# Nanobody mutations against the sulfurtransferase subunit TusB

The target was TusB, a sulfurtransferase complex subunit from Aeromonadaceae.

Target sequence: MLHIVQDSPFSHLTLDQALSYLGEQDQLLLMGDAVIAASTANGNDALTRLAGQQLLYVSLPDLEARGLKAQCGQAVDDAGLIALVAKQGSPLTW

Starting nanobody, numbered sequentially along the chain: QVQLQESGGGLVQAGGSLRLSCAASGSIGSNIFVGWYRQAPGKQREFVAISRSSATNYAGSVKGRFTISRDNAKNTVYLQMNSLEPEDTAVYYCNVLLGGRWYWGQGTQVTVSA

This is the structural model for those sequences.
Amino acid sequence: MLHIVQDSPFSHLTLDQALSYLGEQDQLLLMGDAVIAASTANGNDALTRLAGQQLLYVSLPDLEARGLKAQCGQAVDDAGLIALVAKQGSPLTW
Amino acid sequence: QVQLQESGGGLVQAGGSLRLSCAASGSIGSNIFVGWYRQAPGKQREFVAISRSSATNYAGSVKGRFTISRDNAKNTVYLQMNSLEPEDTAVYYCNVLLGGRWYWGQGTQVTVSA
């Protein structure tokens, strides 16, 4: 299952909530302000674990719009974003 | 908040064409996901088409026959359906991802007779 989070981790709890509901093979896509969570060097331990399992994706357009680079996870362009969403059919958004 | 209203459905013979429209009550920019899904009676809702910016993707069963497009000046998403088959019979829903939320329309019925 694909989970999508767009809210900033510094002003909202939606990322923490999504992380608590992830199944063992669920994928997480960070978009919008949520990409900030993947751009910090000492980021969330759960995000680092997901990235190591190749289950974390980060919106490249949203990183570039904010002048950020992903420190963990796989940055994906528009083609990758729509492929992830299409593959899941009805992703969960937080 | 955005409201979506689909239209353009109806009864058509196999081999025919329809164009579905999805009018949005608010601005839909090129950087948001827009999509079409469908649900036949007794089946789960299935993916049909999706677009963001200039990228598009389609379910294998409709690729080459259906085309998603949008007119941002009219805040409208379209689905051009050609070479329709009875298996395309379903309620068609548009959706958008805006402000971190998925918004769905009420659906429009497409019925393809043999």

All structures and effects on binding described here were computational predictions, and none was measured.

1. The I50L+R52E mutant showed poorer predicted binding than the starting nanobody. Both mutations lay in CDR2, one reshaping an aliphatic side chain and the other reversing a charge. Neither version could be placed reliably on TusB, so no contacts explained the difference, and the starting design remained the parent.

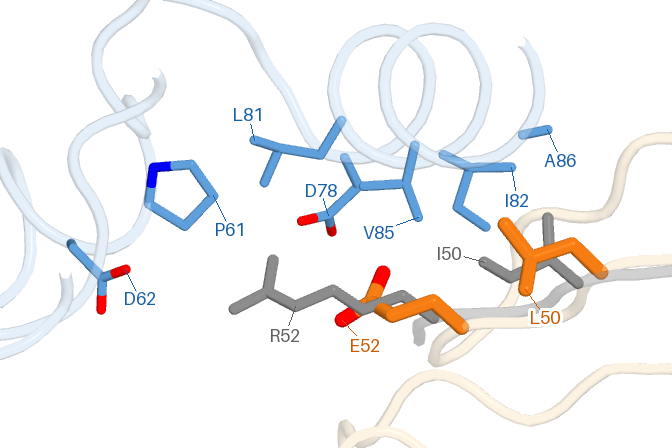
R52E and I50L near target D78, L81, I82 and V85, with old side chains gray, new ones orange and target residues blue. These views use one predicted model apiece and draw its polar contacts as dashes; the discussion ignores those that don't recur across predictions.

2. Computed for G100K+W102F: far tighter binding. A defined complex emerged with these CDR3 mutations. K100 formed a salt bridge with target D7, hydrogen-bonded through the backbone to target T93 and lay against target W94. F102 settled onto target V85, P91 and T93, a largely nonpolar surface suited to a phenyl ring. Either mutation could have driven the gain, and both went into the new parent.

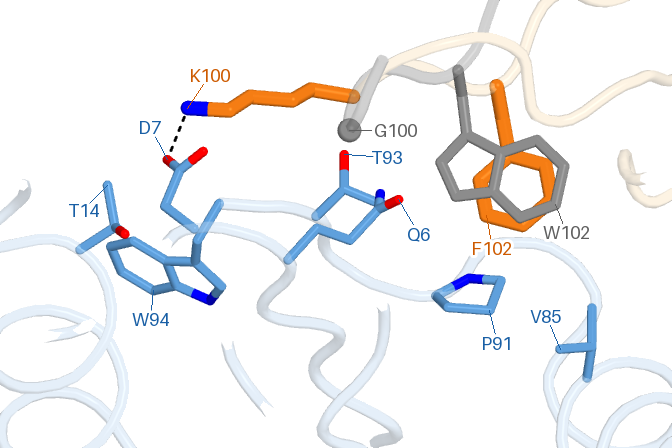
W102F and G100K with target D7, V85, P91, T93 and W94.

3. In the modelled complex, the S53L+F102Y mutant bound far less favorably than the parent. The defined pose vanished. S53 in CDR2 had only grazed target D78, an unpromising neighbor for leucine, while tyrosine added a hydroxyl to the ring that had covered target V85 and P91. Either could have been responsible, and neither was kept.

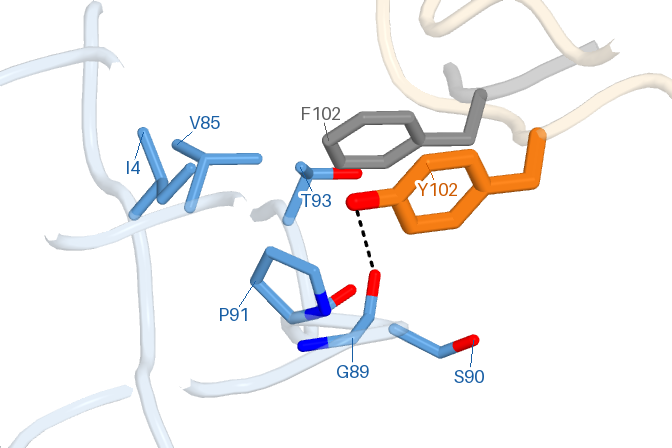
F102Y with target V85, P91 and T93.

4. The N57D+L97E mutant showed better predicted binding. In CDR3, L97 had skimmed target I4 and T93, whereas E97 hydrogen-bonded to target Q6. Binder K100 gained contact with Q6 and binder F102 with I4, although K100 left target W94 and binder G99 lost its backbone bond to Q6. In CDR2, D57 made less contact with target I82 than asparagine had. The resettled CDR3 seemed the likelier source of the gain, and both mutations were carried forward.

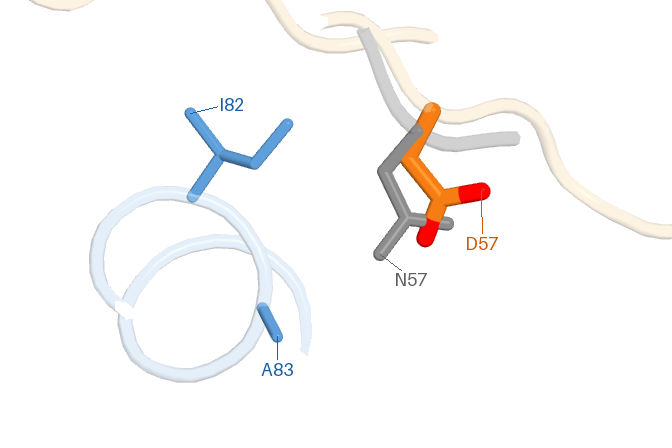
N57D beside target I82 and A83.

5. Computed for S54T+L98I: essentially unaltered binding. Neither position 54 in CDR2 nor position 98 in CDR3 touched TusB consistently, before or after, as fitted a neutral result for conservative changes. The parent was retained.

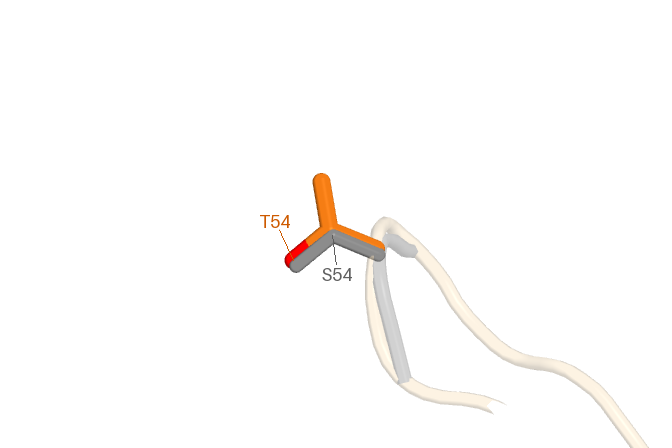
S54T, with no target residue close enough to be drawn.

6. In simulations, the L98I+K100G mutant bound far less favorably than the parent. Glycine preserved the backbone hydrogen bond to target T93 but gave up the salt bridge to target D7 and the contact with target Q6. Since I98 again stayed clear of TusB and had seemed harmless in the previous mutant, the missing lysine side chain was the probable cause. The pair was discarded.

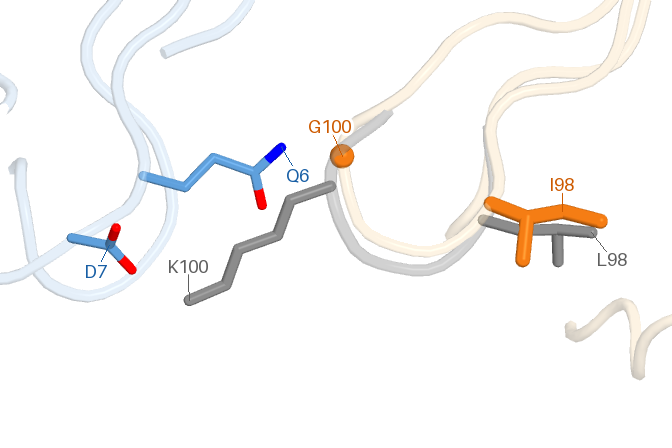
K100G and L98I with target Q6 and D7.

7. The I32N+I50M+S54T+N95Q mutant showed better predicted binding. In CDR3, N95 had hardly reached target G89, but the longer glutamine hydrogen-bonded to its backbone. M50 covered the same helical residues as isoleucine had, target I82, V85 and A86, and nearby binder R52 gained contact with I82. Position 32 in CDR1 and position 54 still made no lasting contact, and binder E97 lost its bond to target Q6. No single mutation could be credited, and all four entered the new parent.

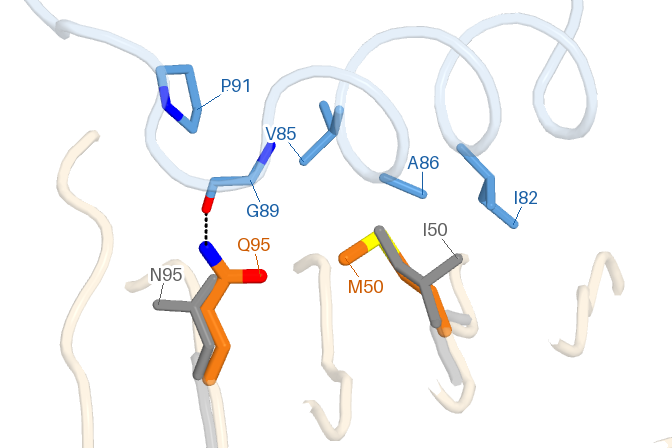
I50M and N95Q with target I82, V85, A86 and G89.

8. Computed for Q95R+F102W: far weaker binding. R95 hydrogen-bonded to the backbone of target Q88 as well as G89, but W102 held only target V85, losing I4, P91 and T93. Binder Y37 also lost contact with G89, and binder K100 its backbone bond to T93. The larger side chains may have pushed CDR3 out of position, which a new contact between binder A55 and target A79 did not offset. The parent stood.

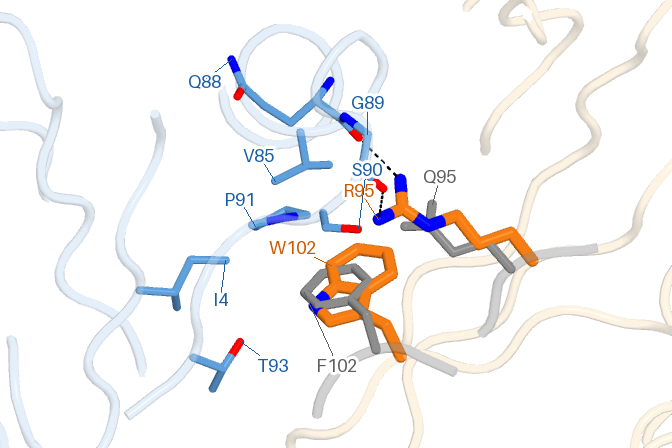
F102W and Q95R with target V85, Q88, G89, P91 and T93.

9. In the modelled complex, the F33A+D57E+Q95V+F102Y mutant bound far less favorably than the parent. No dependable pose remained. F33 in CDR1 had rested on target M31, L81, I82 and V85, a hydrophobic patch that alanine could scarcely cover. Valine could not replace the side-chain hydrogen bond of Q95, and the ring at 102 again carried a hydroxyl. D57 had been marginal. With several plausible causes, the set was dropped.

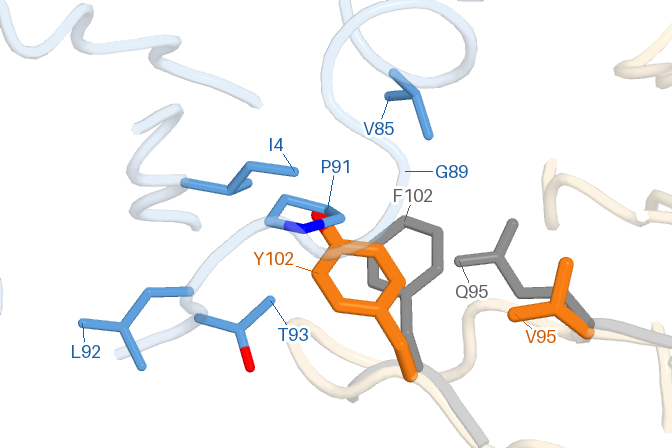
F102Y and Q95V, overlaid on the parent's pose, with target V85, G89, P91 and T93.

10. The S53K+T56D+D57Y+R101Y mutant showed far poorer predicted binding. Yet Y57 spread over target I82, A83 and A86, and Y101 made a backbone hydrogen bond to target T93, which R101 had only brushed. K53 approached target P61, D62 and D78 without forming a salt bridge, and position 56 still just skimmed I82. Binder R52 lost contact with target L81, but the contacts did not explain so large a decline. None of these mutations was kept.

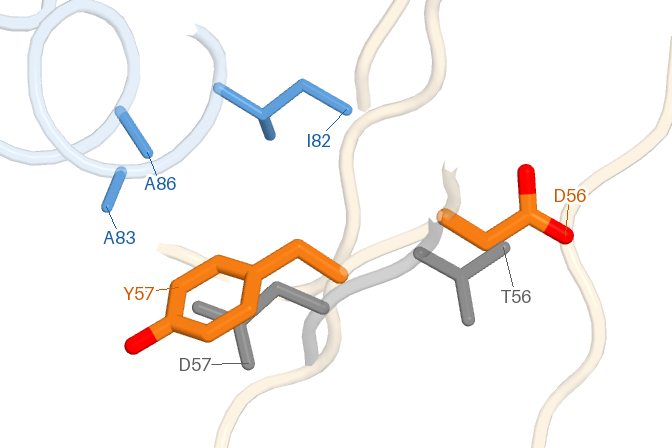
D57Y and T56D with target I82, A83 and A86.

11. Computed for R52Q+A55G+D57P+K100H: far weaker binding. The mutant had no well-defined position on TusB. In the parent, R52 had paired with target D78 and lain along target L81 and I82, while K100 had paired with target D7. Neutral glutamine and mostly uncharged histidine were poor substitutes for those salt bridges. Glycine also removed the A55 methyl beside D78, and proline may have distorted CDR2. The parent was unchanged.

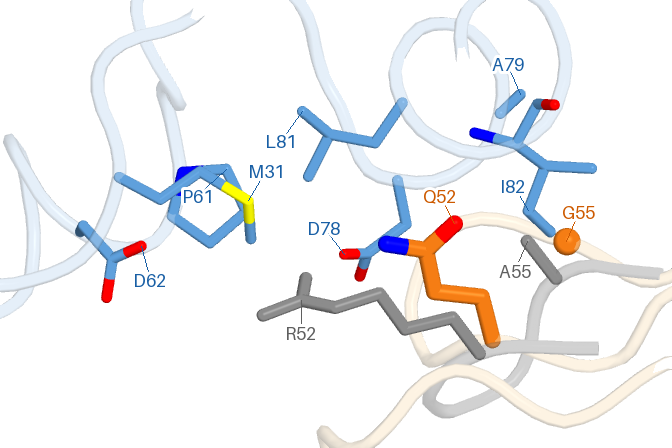
R52Q and A55G, overlaid on the parent's pose, with target D78, L81 and I82.

12. In simulations, the F33A+S51T+A55L+D57N mutant bound far less favorably than the parent. Again the complex could not be placed with confidence. S51 and D57 had made only glancing contact with target I82, so suspicion fell on the loss of the F33 ring and on leucine crowding target D78. The set was rejected.

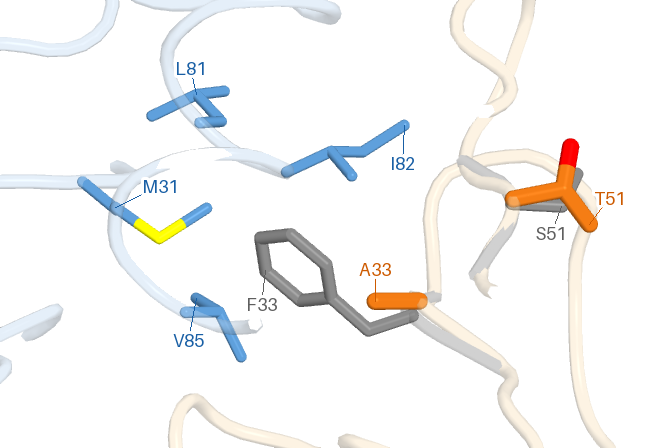
F33A and S51T, overlaid on the parent's pose, with target M31, L81, I82 and V85.

13. The S53A+F102Y mutant showed poorer predicted binding. A53 grazed target D78 just as serine had. Y102 kept target V85, P91 and T93 but lost I4, suggesting that the hydroxyl kept the ring from seating fully. The decline was milder than with S53L+F102Y on an earlier parent, but this pair too was set aside.

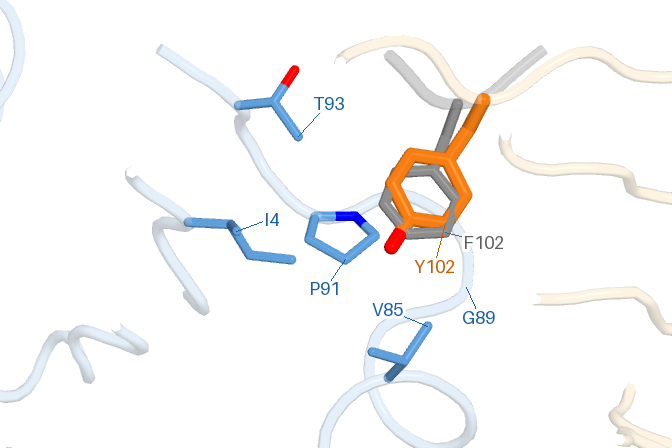
F102Y with target I4, V85, P91 and T93.

14. Computed for F33L+M50F+S51D+F102W: far weaker binding. No reliable pose survived. F33, M50 and F102 had all converged on target V85, and all changed shape at once, while D51 put a charge near hydrophobic target I82. The result suggested that hydrophobicity alone was insufficient without the proper fit. The parent stayed.

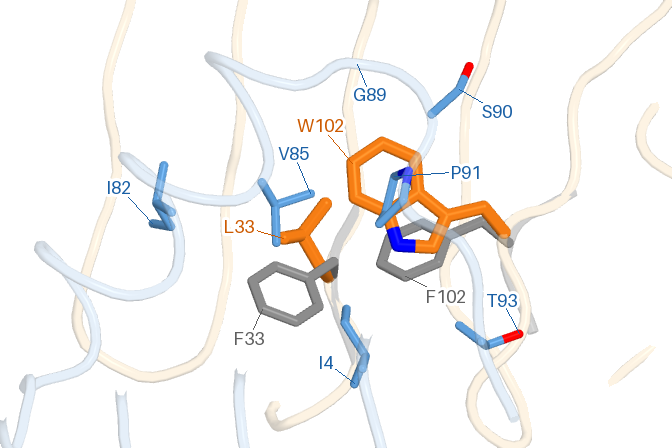
F102W and F33L, overlaid on the parent's pose, with target I4, I82, V85 and P91.

15. In the modelled complex, the S53N+T56W mutant bound about as favorably as the parent. N53 lay against target D78 and hydrogen-bonded to it, while W56, for all its bulk, touched target I82 as lightly as threonine had. The added bond brought no net gain, perhaps because it merely displaced water at the rim. Neither mutation was adopted.

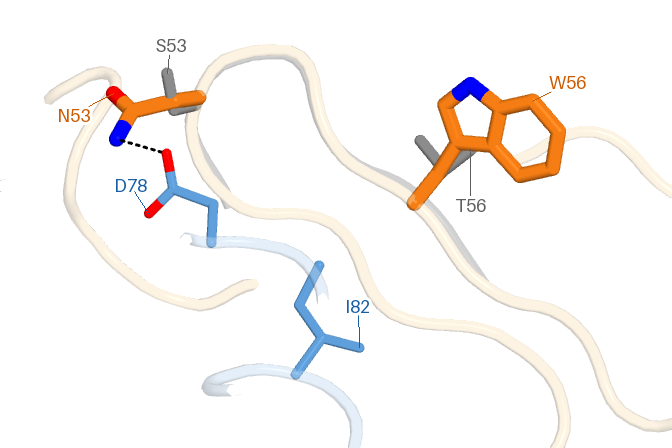
S53N and T56W with target D78 and I82.

16. The M50I+K100S mutant showed far poorer predicted binding. I50 contacted the same target residues as methionine, although binder R52 lost contact with target I82. S100 hydrogen-bonded to target Q6 but gave up both the D7 salt bridge and the T93 backbone bond. As with K100G, losing lysine was the likelier cause, though M50I may have contributed. The parent was kept.

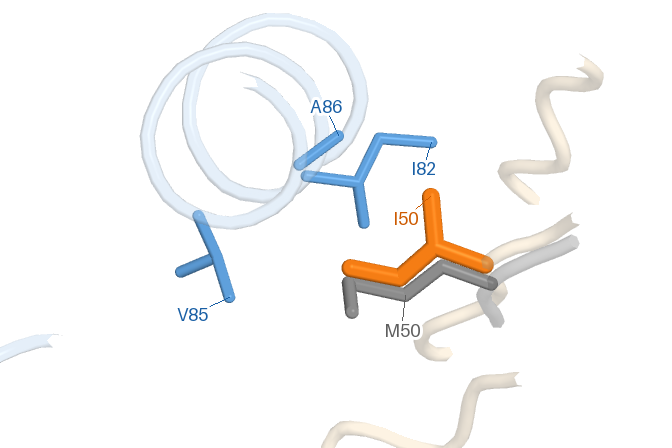
M50I with target I82, V85 and A86.

The best design overall was mutant 7, carrying I32N+I50M+S54T+N57D+N95Q+L97E+G100K+W102F. It was predicted to bind far better than the start, with moderate confidence in its interface.

Final sequence: QVQLQESGGGLVQAGGSLRLSCAASGSIGSNNFVGWYRQAPGKQREFVAMSRSTATDYAGSVKGRFTISRDNAKNTVYLQMNSLEPEDTAVYYCQVELGKRFYWGQGTQVTVSA

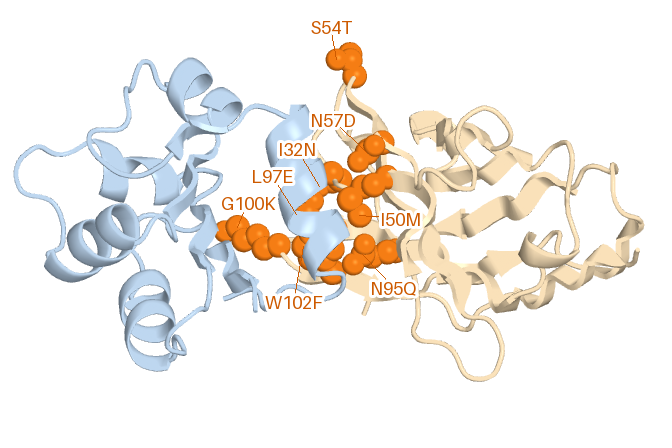
The whole final complex, with TusB pale blue, the nanobody pale orange and side chains that differ from the start as orange spheres.

The predictions favored a closely fitted hydrophobic center with a salt bridge on either side. Binder F33 and M50 covered the target helix around I82 and V85, and F102 reached from target V85 to I4, P91 and T93. Long cationic side chains met the target's aspartates, K100 at D7 and R52 at D78, with stronger evidence for the lysine. Binder Q95 and framework Y37 hydrogen-bonded to the target backbone at G89 and A86, respectively, supported by framework F47 on A86 and W104 on G89, and by the small A55 beside D78.

The predictions argued against losing either positive charge, replacing F33 with a smaller residue, or putting tyrosine or tryptophan at 102, although these changes were only ever tested alongside others. Extra contacts from binder positions 53, 57 and 101 came with no computed benefit, so preserving the central fit and both salt bridges looked more useful than enlarging the rim.